Designing a Minibinder Against Thermus thermophilus NADH Dehydrogenase

The target was NADH dehydrogenase from Thermus thermophilus, with the sequence: MEATLPVLDAKTAALKRRSIRRYRKDPVPEGLLREILEAALRAPSAWNLQPWRIVVVRDPATKRALREAAFGQAHVEEAPVVLVLYADLEDALAHLDEVIHPGVQGERREAQKQAIQRAFAAMGQEARKAWASGQSYILLGYLLLLLEAYGLGSVPMLGFDPERVRAILGLPSHAAIPALVALGYPAEEGYPSHRLPLERVVLWR

The starting design was a three-helix minibinder of 65 residues: MTKKEALEKLEELAIEHAYAAMMSDEKEREKKYKEMVKLMKEMKKNFGDEILKEVEEIIEKYLEF

Predicted structure:
């Protein structure tokens, strides 16, 4: 049965969110996760390229393999869901018509496609991966906030062997793999967050 | 290598691994991952299972958010 608790507003979710590494065994309903992911995919990206891709991992054997590729961290296997966030800029560049706004038409549309193609033509594979990873962190921000808003705890992780993750999931060699995200219903309060005061990071002009 | 020295080295490697991850330098990311695993195995052998909690804390502190 899917949870019917109220969805938190954005401010409440932002203030409440902590890294959660212990989870209840209750499964995360597919419908809830789909709703969260659909909302997260509204995240913006440069030129609307949306190079991010997500593998949703529920399979216990696959989570165990991912744990082994992530320093043996228990929460990778124990989480009901692990998301593998990867970025495929090559696929995005091959399908620009899918992402250019339909209001851009004719000569201007073709010029925009060519400008985007030229912008990346001089970049090596590593620079392309870094660029696409940067865009994917925008999506990650949306995702973390939405997970919290829907009552889920999560932790994003950088600590893994990318070649092993690629092999486990069959990901393309040209894809970047910014993060794993373990998630589930929280079974802990999480470590209290600490943030810089507003005046330290915001300048008023 | 003392326990303190090993923990400090592991912190350095974790920071370098995170840097490589953020820069999408996958060759360096994988290299640092493997160096960390090797050090973690040596630390468990030399300092026993009680070191594993401190190792986990380092990984969580520098490689998760």
């Amino acid at each position: 049965m899917e949870a019917t608790l109220p969805v938190l507003d954005a401010k409440t979710a932002a203030l409440k969110r902590r890294s959660i590494r212990r989870y209840r065994k209750d499964p995360v309903p597919e419908g809830l996760l789909r709703e969260i992911l659909e909302a997260a995919l509204r995240a913006p990206s440069a030129w609307n390229l949306q190079p991010w891709r997500i593998v949703v991992v529920r399979d216990p054997a696959t989570k165990r393999a991912l744990r082994e590729a992530a320093f043996g961290q228990a929460h990778v296997e124990e989480a009901p869901v692990v998301l593998v966030l990867y970025a495929d800029l090559e696929d995005a560049l091959a399908h620009l018509d899918e992402v250019i706004h339909p209001g851009v038409q004719g000569e201007r549309r073709e010029a925009q496609k060519q400008a985007i193609q030229r912008a990346f033509a001089a970049m090596g594979q590593e620079a392309r991966k870094a660029w696409a990873s940067g865009q994917s962190y925008i999506l990650l921000g949306y995702l973390l906030l939405l997970l919290e808003a829907y009552g889920l705890g999560s932790v994003p992780m950088l600590g893994f062997d990318p070649e092993r993750v690629r092999a486990i999931l069959g990901l393309p060699s040209h894809a970047a793999i910014p993060a794993l995200v373990a998630l589930g219903y929280p079974a802990e309060e999480g470590y209290p967050s600490h943030r810089l005061p507003l005046e330290r990071v915001v300048l008023w002009r | 290598m003392t326990k303190k020295e090993a923990l400090e080295k592991l912190e350095e490697l974790a920071i370098e691994h995170a840097y490589a991850a953020m820069m999408s330098d996958e060759k360096e990311r994988e290299k640092k991952y493997k160096e960390m695993v090797k050090l973690m195995k040596e630390m468990k052998k030399n300092f026993g299972d009680e070191i594993l909690k401190e190792v986990e804390e380092i990984i969580e502190k520098y490689l998760e958010f």

The target site combined nonpolar loop residues, including Phe71, Leu158 and Phe160, with charged ones such as Arg21, Lys129, Asp161 and Glu163. Each design was made from, and compared with, the best so far, called the parent. All structures and outcomes here were computed predictions, not laboratory measurements.

1. The first design modeled R29Q, Y33F and F65I, which together appeared to enhance binding. Binder Gln29 hydrogen-bonded to the target backbone at Leu158 and Phe160, where arginine had reached Leu158 and Ile177. Binder Phe33 gave up tyrosine's hydrogen bonds but stayed against target Ala69, Phe71, Phe160 and Asp161, suggesting that the ring mattered more than the hydroxyl. Binder residue 65 exchanged target Leu140 for Tyr137. No single change could be credited, and all three were carried forward.

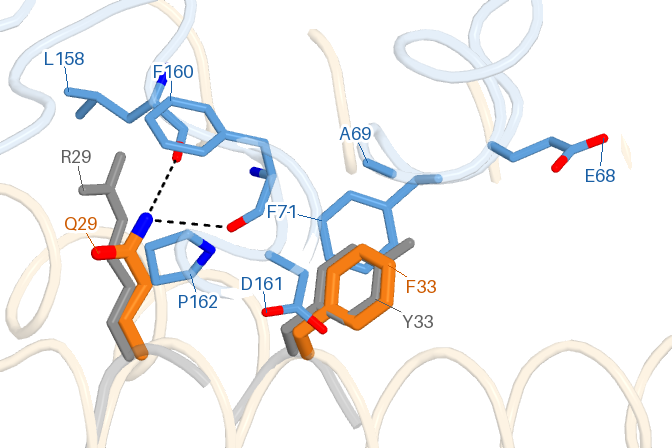
Y33F and R29Q near target Phe71, Leu158 and Phe160, with old side chains gray, new ones orange and target residues blue. In every panel, a dashed line is a polar contact in that particular model; the discussion ignores those that don't recur across predictions.

2. Introducing S24Q and Q29Y gave a steep decline in predicted binding. Binder Gln24 kept serine's contacts, but Tyr29 lost the hydrogen bond to the target's Phe160 backbone, and binder Ala21 and Met22 came away from target Leu158. The bulkier side chains may have pushed the first helix out of place. The parent was retained.

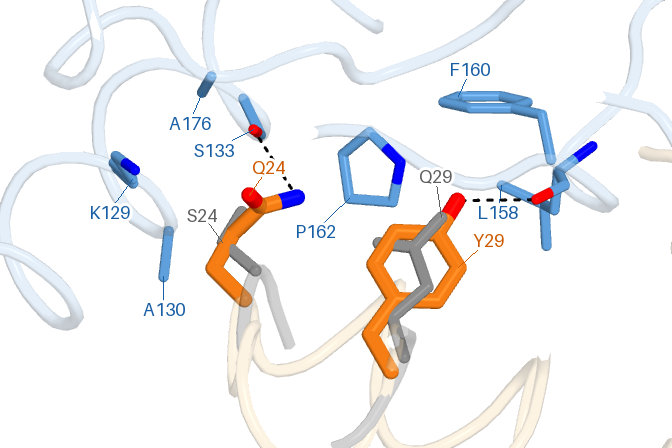
S24Q and Q29Y with target Lys129, Ser133, Leu158 and Phe160.

3. Against the target, the I51V, I59V and L63G design was predicted to perform far worse than the parent. Binder residue 51 had no stable contact in either form, and Val59 still met target Phe71 and Gln73. Binder Gly63 kept its backbone hydrogen bonds but lost leucine's packing against target Phe71 and Gly159. That loss, with glycine's flexibility, was the likeliest cause. None of the changes was kept.

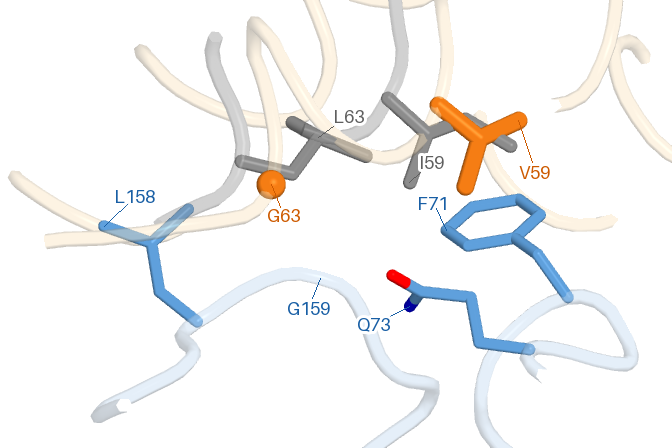
L63G and I59V with target Phe71, Gln73, Leu158 and Gly159.

4. Of the parent and the design with F33T and M36W, the better predicted binder was the parent. Binder Thr33 reached target Phe71 and Asp161 but no longer Ala69 or Phe160, while Trp36, like methionine, lay against Phe71. Threonine probably underfilled the space left by the ring, and the larger neighbor apparently did not compensate.

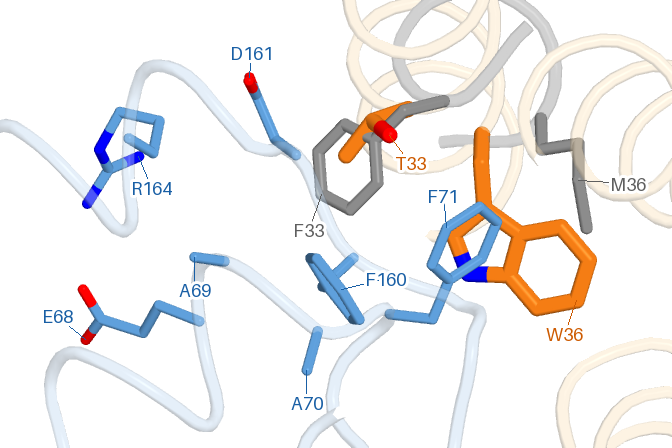
F33T and M36W with target Ala69, Phe71, Phe160 and Asp161.

5. Modeled next were S24A and I65L, which appeared to enhance binding slightly. Binder Ala24 lost a hydrogen bond to target Ser133 but stayed against Lys129 and Ala130. Binder Leu65 kept isoleucine's partners, target Tyr137, Pro156 and Leu158. The contacts did not explain the small gain, and this design became the parent.

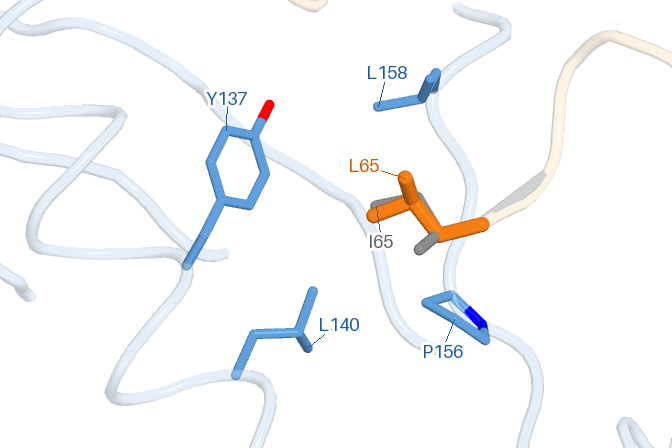
I65L with target Tyr137, Leu140, Pro156 and Leu158.

6. Introducing M22L, M23L and E56M produced no appreciable shift in predicted binding. Binder Leu22 added target Tyr137 to its contact with Leu158, while binder Ala21 lost Leu158. Binder Leu23 and Met56 only grazed the target, which may explain their tolerance of change. The parent stayed.

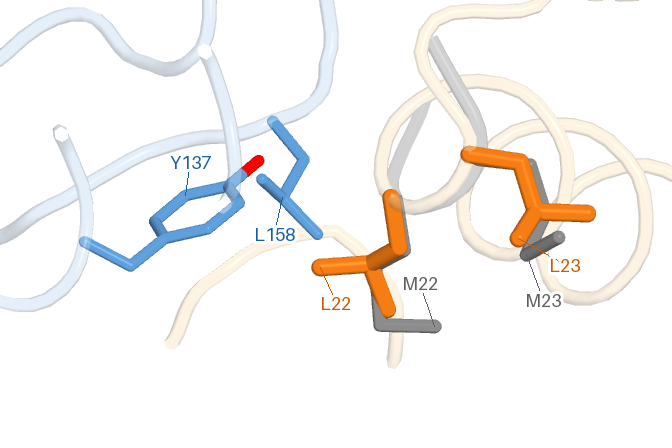
M22L and M23L with target Tyr137 and Leu158.

7. The A24Y and L65M design performed far worse than the parent in prediction, and was dropped. Binder Ala24 had rested against target Lys129 and Ala130, and binder Leu65 against target Tyr137, Pro156 and Leu158. The new complex could not be placed reliably, so crowding by tyrosine was only a conjecture, though one consistent with design 2.

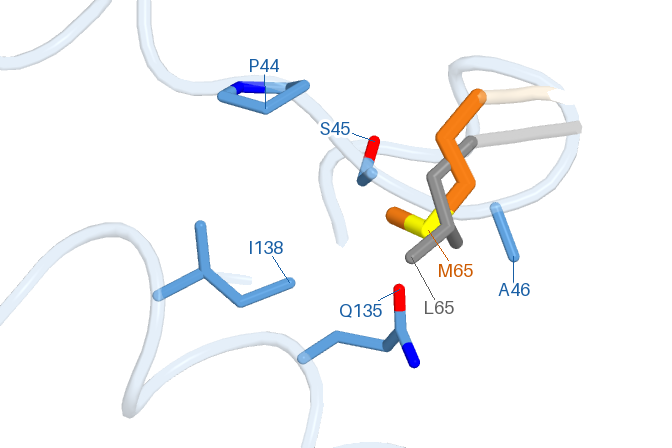
L65M, with the old binder laid onto the new pose, near target Pro44, Ser45, Ala46, Gln135 and Ile138.

8. Between the parent and the H17I, L63Y and E64I design, the better predicted binder was by far the parent. No trustworthy arrangement emerged to show new contacts. Isoleucine side chains, however, could reproduce neither the hydrogen bonds from binder His17 to the target's Leu158 and Phe160 backbone nor the salt bridge from binder Glu64 to target Arg21. Binder Tyr63 may also have fitted poorly against target Phe71.

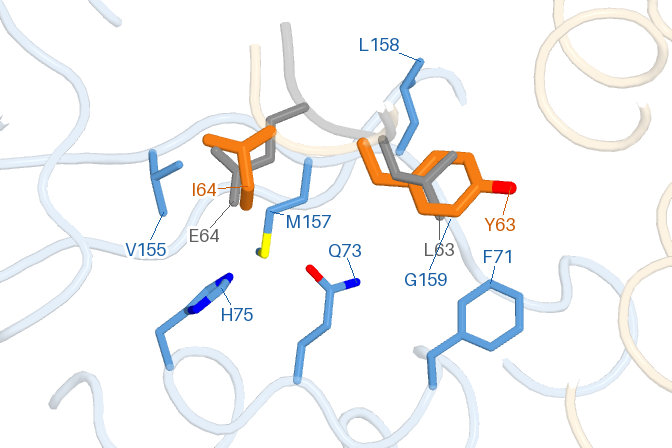
L63Y and E64I with target Phe71, Val155, Leu158 and Gly159.

9. When F33V and I59S were modeled, they appeared to impair binding severely, and neither was kept. Binder Phe33 and Ile59 had both pressed against target Phe71. Shrinking both, and making one polar, plausibly stripped that ring of nonpolar cover, although the binder's new position was too uncertain to confirm this.

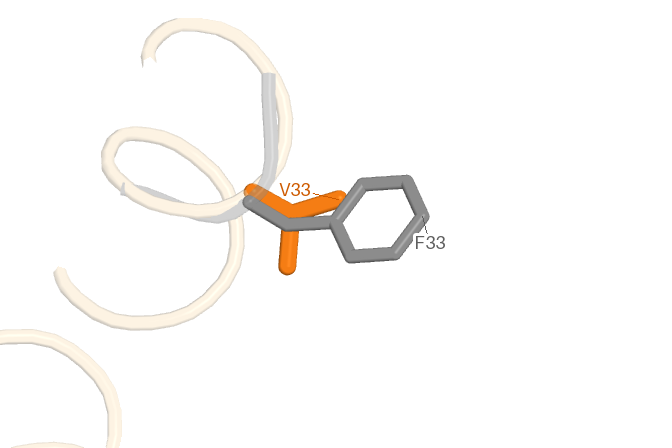
F33V, with the old binder laid onto the new pose.

10. Introducing E26Y, F33Y and V37L left predicted binding about the same. Binder Tyr26 traded salt bridges with target Lys129 and Arg166 for packing against Ala176 and Ile177 and a hydrogen bond to the latter's backbone. Binder Tyr33 regained its bonds to the target backbone at Glu68, Ala69 and Phe71, and binder Leu37 remained on Phe71. Gains and losses may have balanced, and the parent stood.

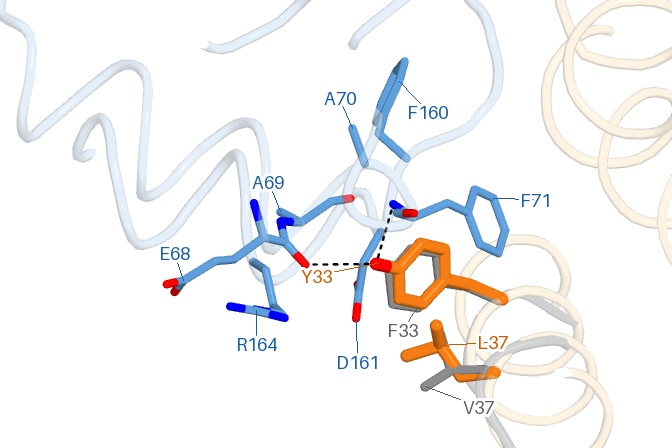
F33Y and V37L with target Glu68, Ala69, Phe71 and Phe160.

11. Against the target, the H17W and F33D design was computed to perform far worse than the parent, and was discarded. Its placement was unreliable, leaving only the old contacts as a guide. Tryptophan may have been too large for binder His17's place beside the target backbone, while binder Asp33 would have put a negative charge near target Phe71, Phe160 and the already acidic Asp161.

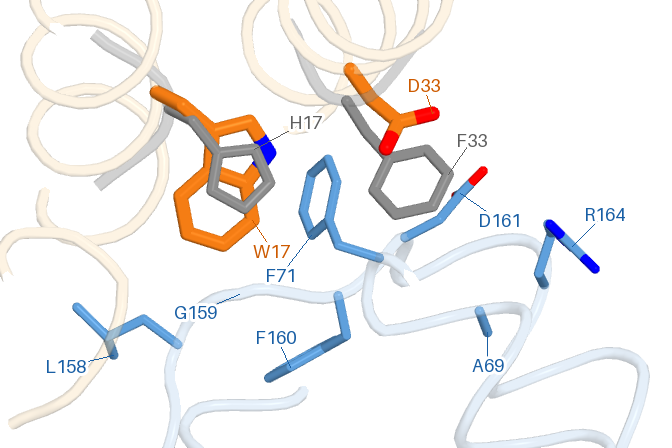
F33D and H17W with target Phe71, Leu158, Phe160 and Asp161.

12. Of the parent and the design with E30T and E64D, the better predicted binder was the new design. Binder Glu30 had sat near the like charge of target Asp161, whereas Thr30 hydrogen-bonded to it. Binder Asp64 preserved the salt bridge to target Arg21 and the contact with Val155. Replacing repulsion with a hydrogen bond was a plausible explanation, although neither change was tested alone. Both were carried forward.

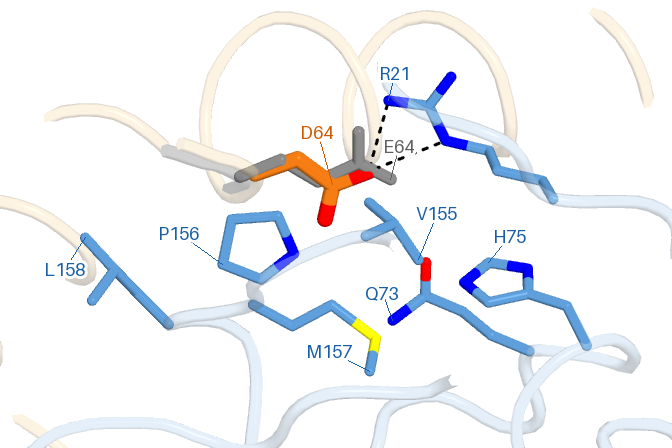
E64D with target Arg21, Gln73, His75 and Val155.

13. Modeled together, T30S and E56M appeared to leave binding essentially unaffected. Binder Ser30 kept the hydrogen bond to target Asp161 and added one to Glu163, while binder Met56 again only brushed the surface. Either small hydroxyl side chain seemed adequate at position 30, and the parent was retained.

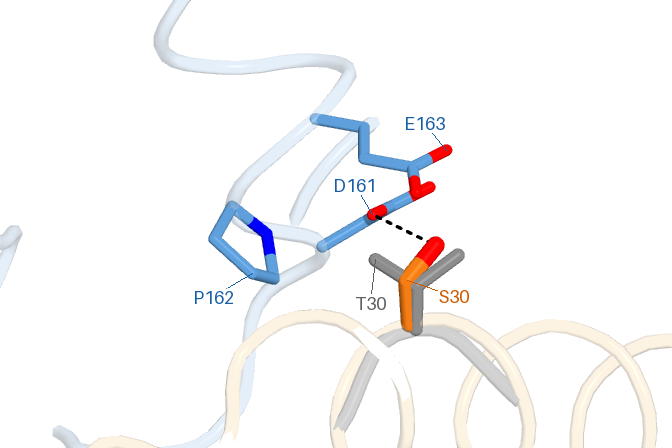
T30S with target Asp161, Pro162 and Glu163.

14. Introducing T30S and D64E brought no real shift in predicted binding, so the parent stayed. Binder Ser30 again bonded to target Asp161, and binder Glu64 paired with target Arg21 as aspartate had. Since restoring glutamate carried no evident cost, the gain in design 12 more probably arose at position 30.

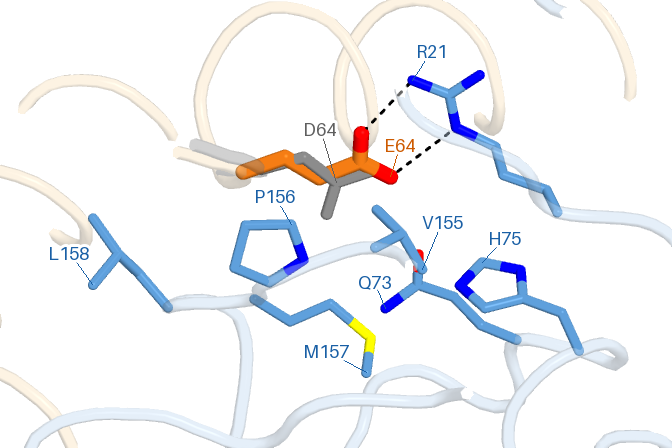
D64E with target Arg21, Val155 and Met157.

15. The M23I and E26A design was predicted to perform slightly worse than the parent, and was not kept. Binder residue 23 scarcely reached target Ala130 in either form. Binder Ala26 still touched target Pro162 but lost the salt bridges to Lys129 and Arg166, which suggested that they contributed modestly.

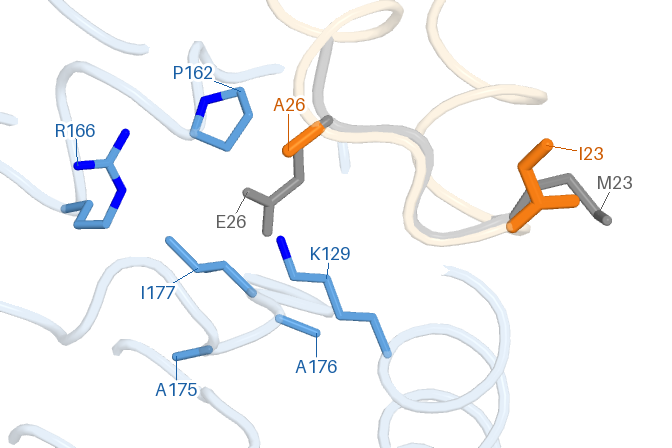
E26A and M23I with target Lys129, Pro162 and Arg166.

The best overall was design 12, which carried S24A, R29Q, E30T, Y33F, E64D and F65L relative to the start. It was predicted to bind far better than the starting design, with a confidently modeled interface. Its sequence was: MTKKEALEKLEELAIEHAYAAMMADEKEQTKKFKEMVKLMKEMKKNFGDEILKEVEEIIEKYLDL

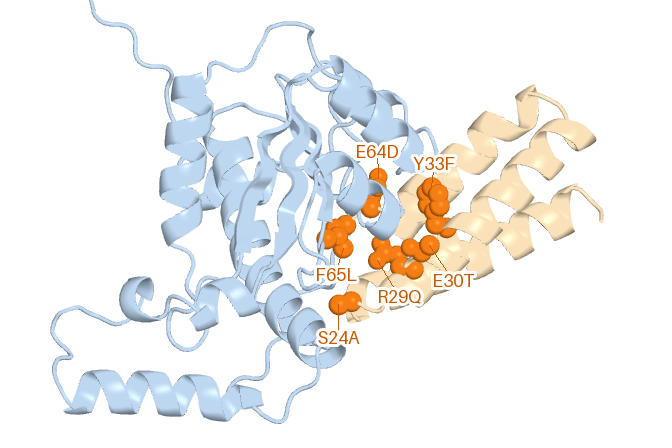
The whole final complex, with the target pale blue, the binder pale orange and side chains that differ from the start as orange spheres.

The predictions favored a binder that surrounded target Phe71 with nonpolar side chains: an aromatic ring at binder position 33, supported by Met36, Val37, Met40, Ile59 and Leu63. They also favored hydrogen bonds to the target backbone between Pro156 and Phe160, supplied by binder His17, Gln29 and the main chain of residues 63 and 65. Around this core, the preferred binder had a small residue at 24, threonine or serine at 30, an acid at 64 facing target Arg21, and an aliphatic residue at 65. Position 26 accepted glutamate or tyrosine.

Because changes came in groups, the features to avoid were inferred. The predictions disfavored designs that shrank binder residues 33 or 63, enlarged 24, placed tyrosine at 29, replaced His17, or set an acid beside target Asp161.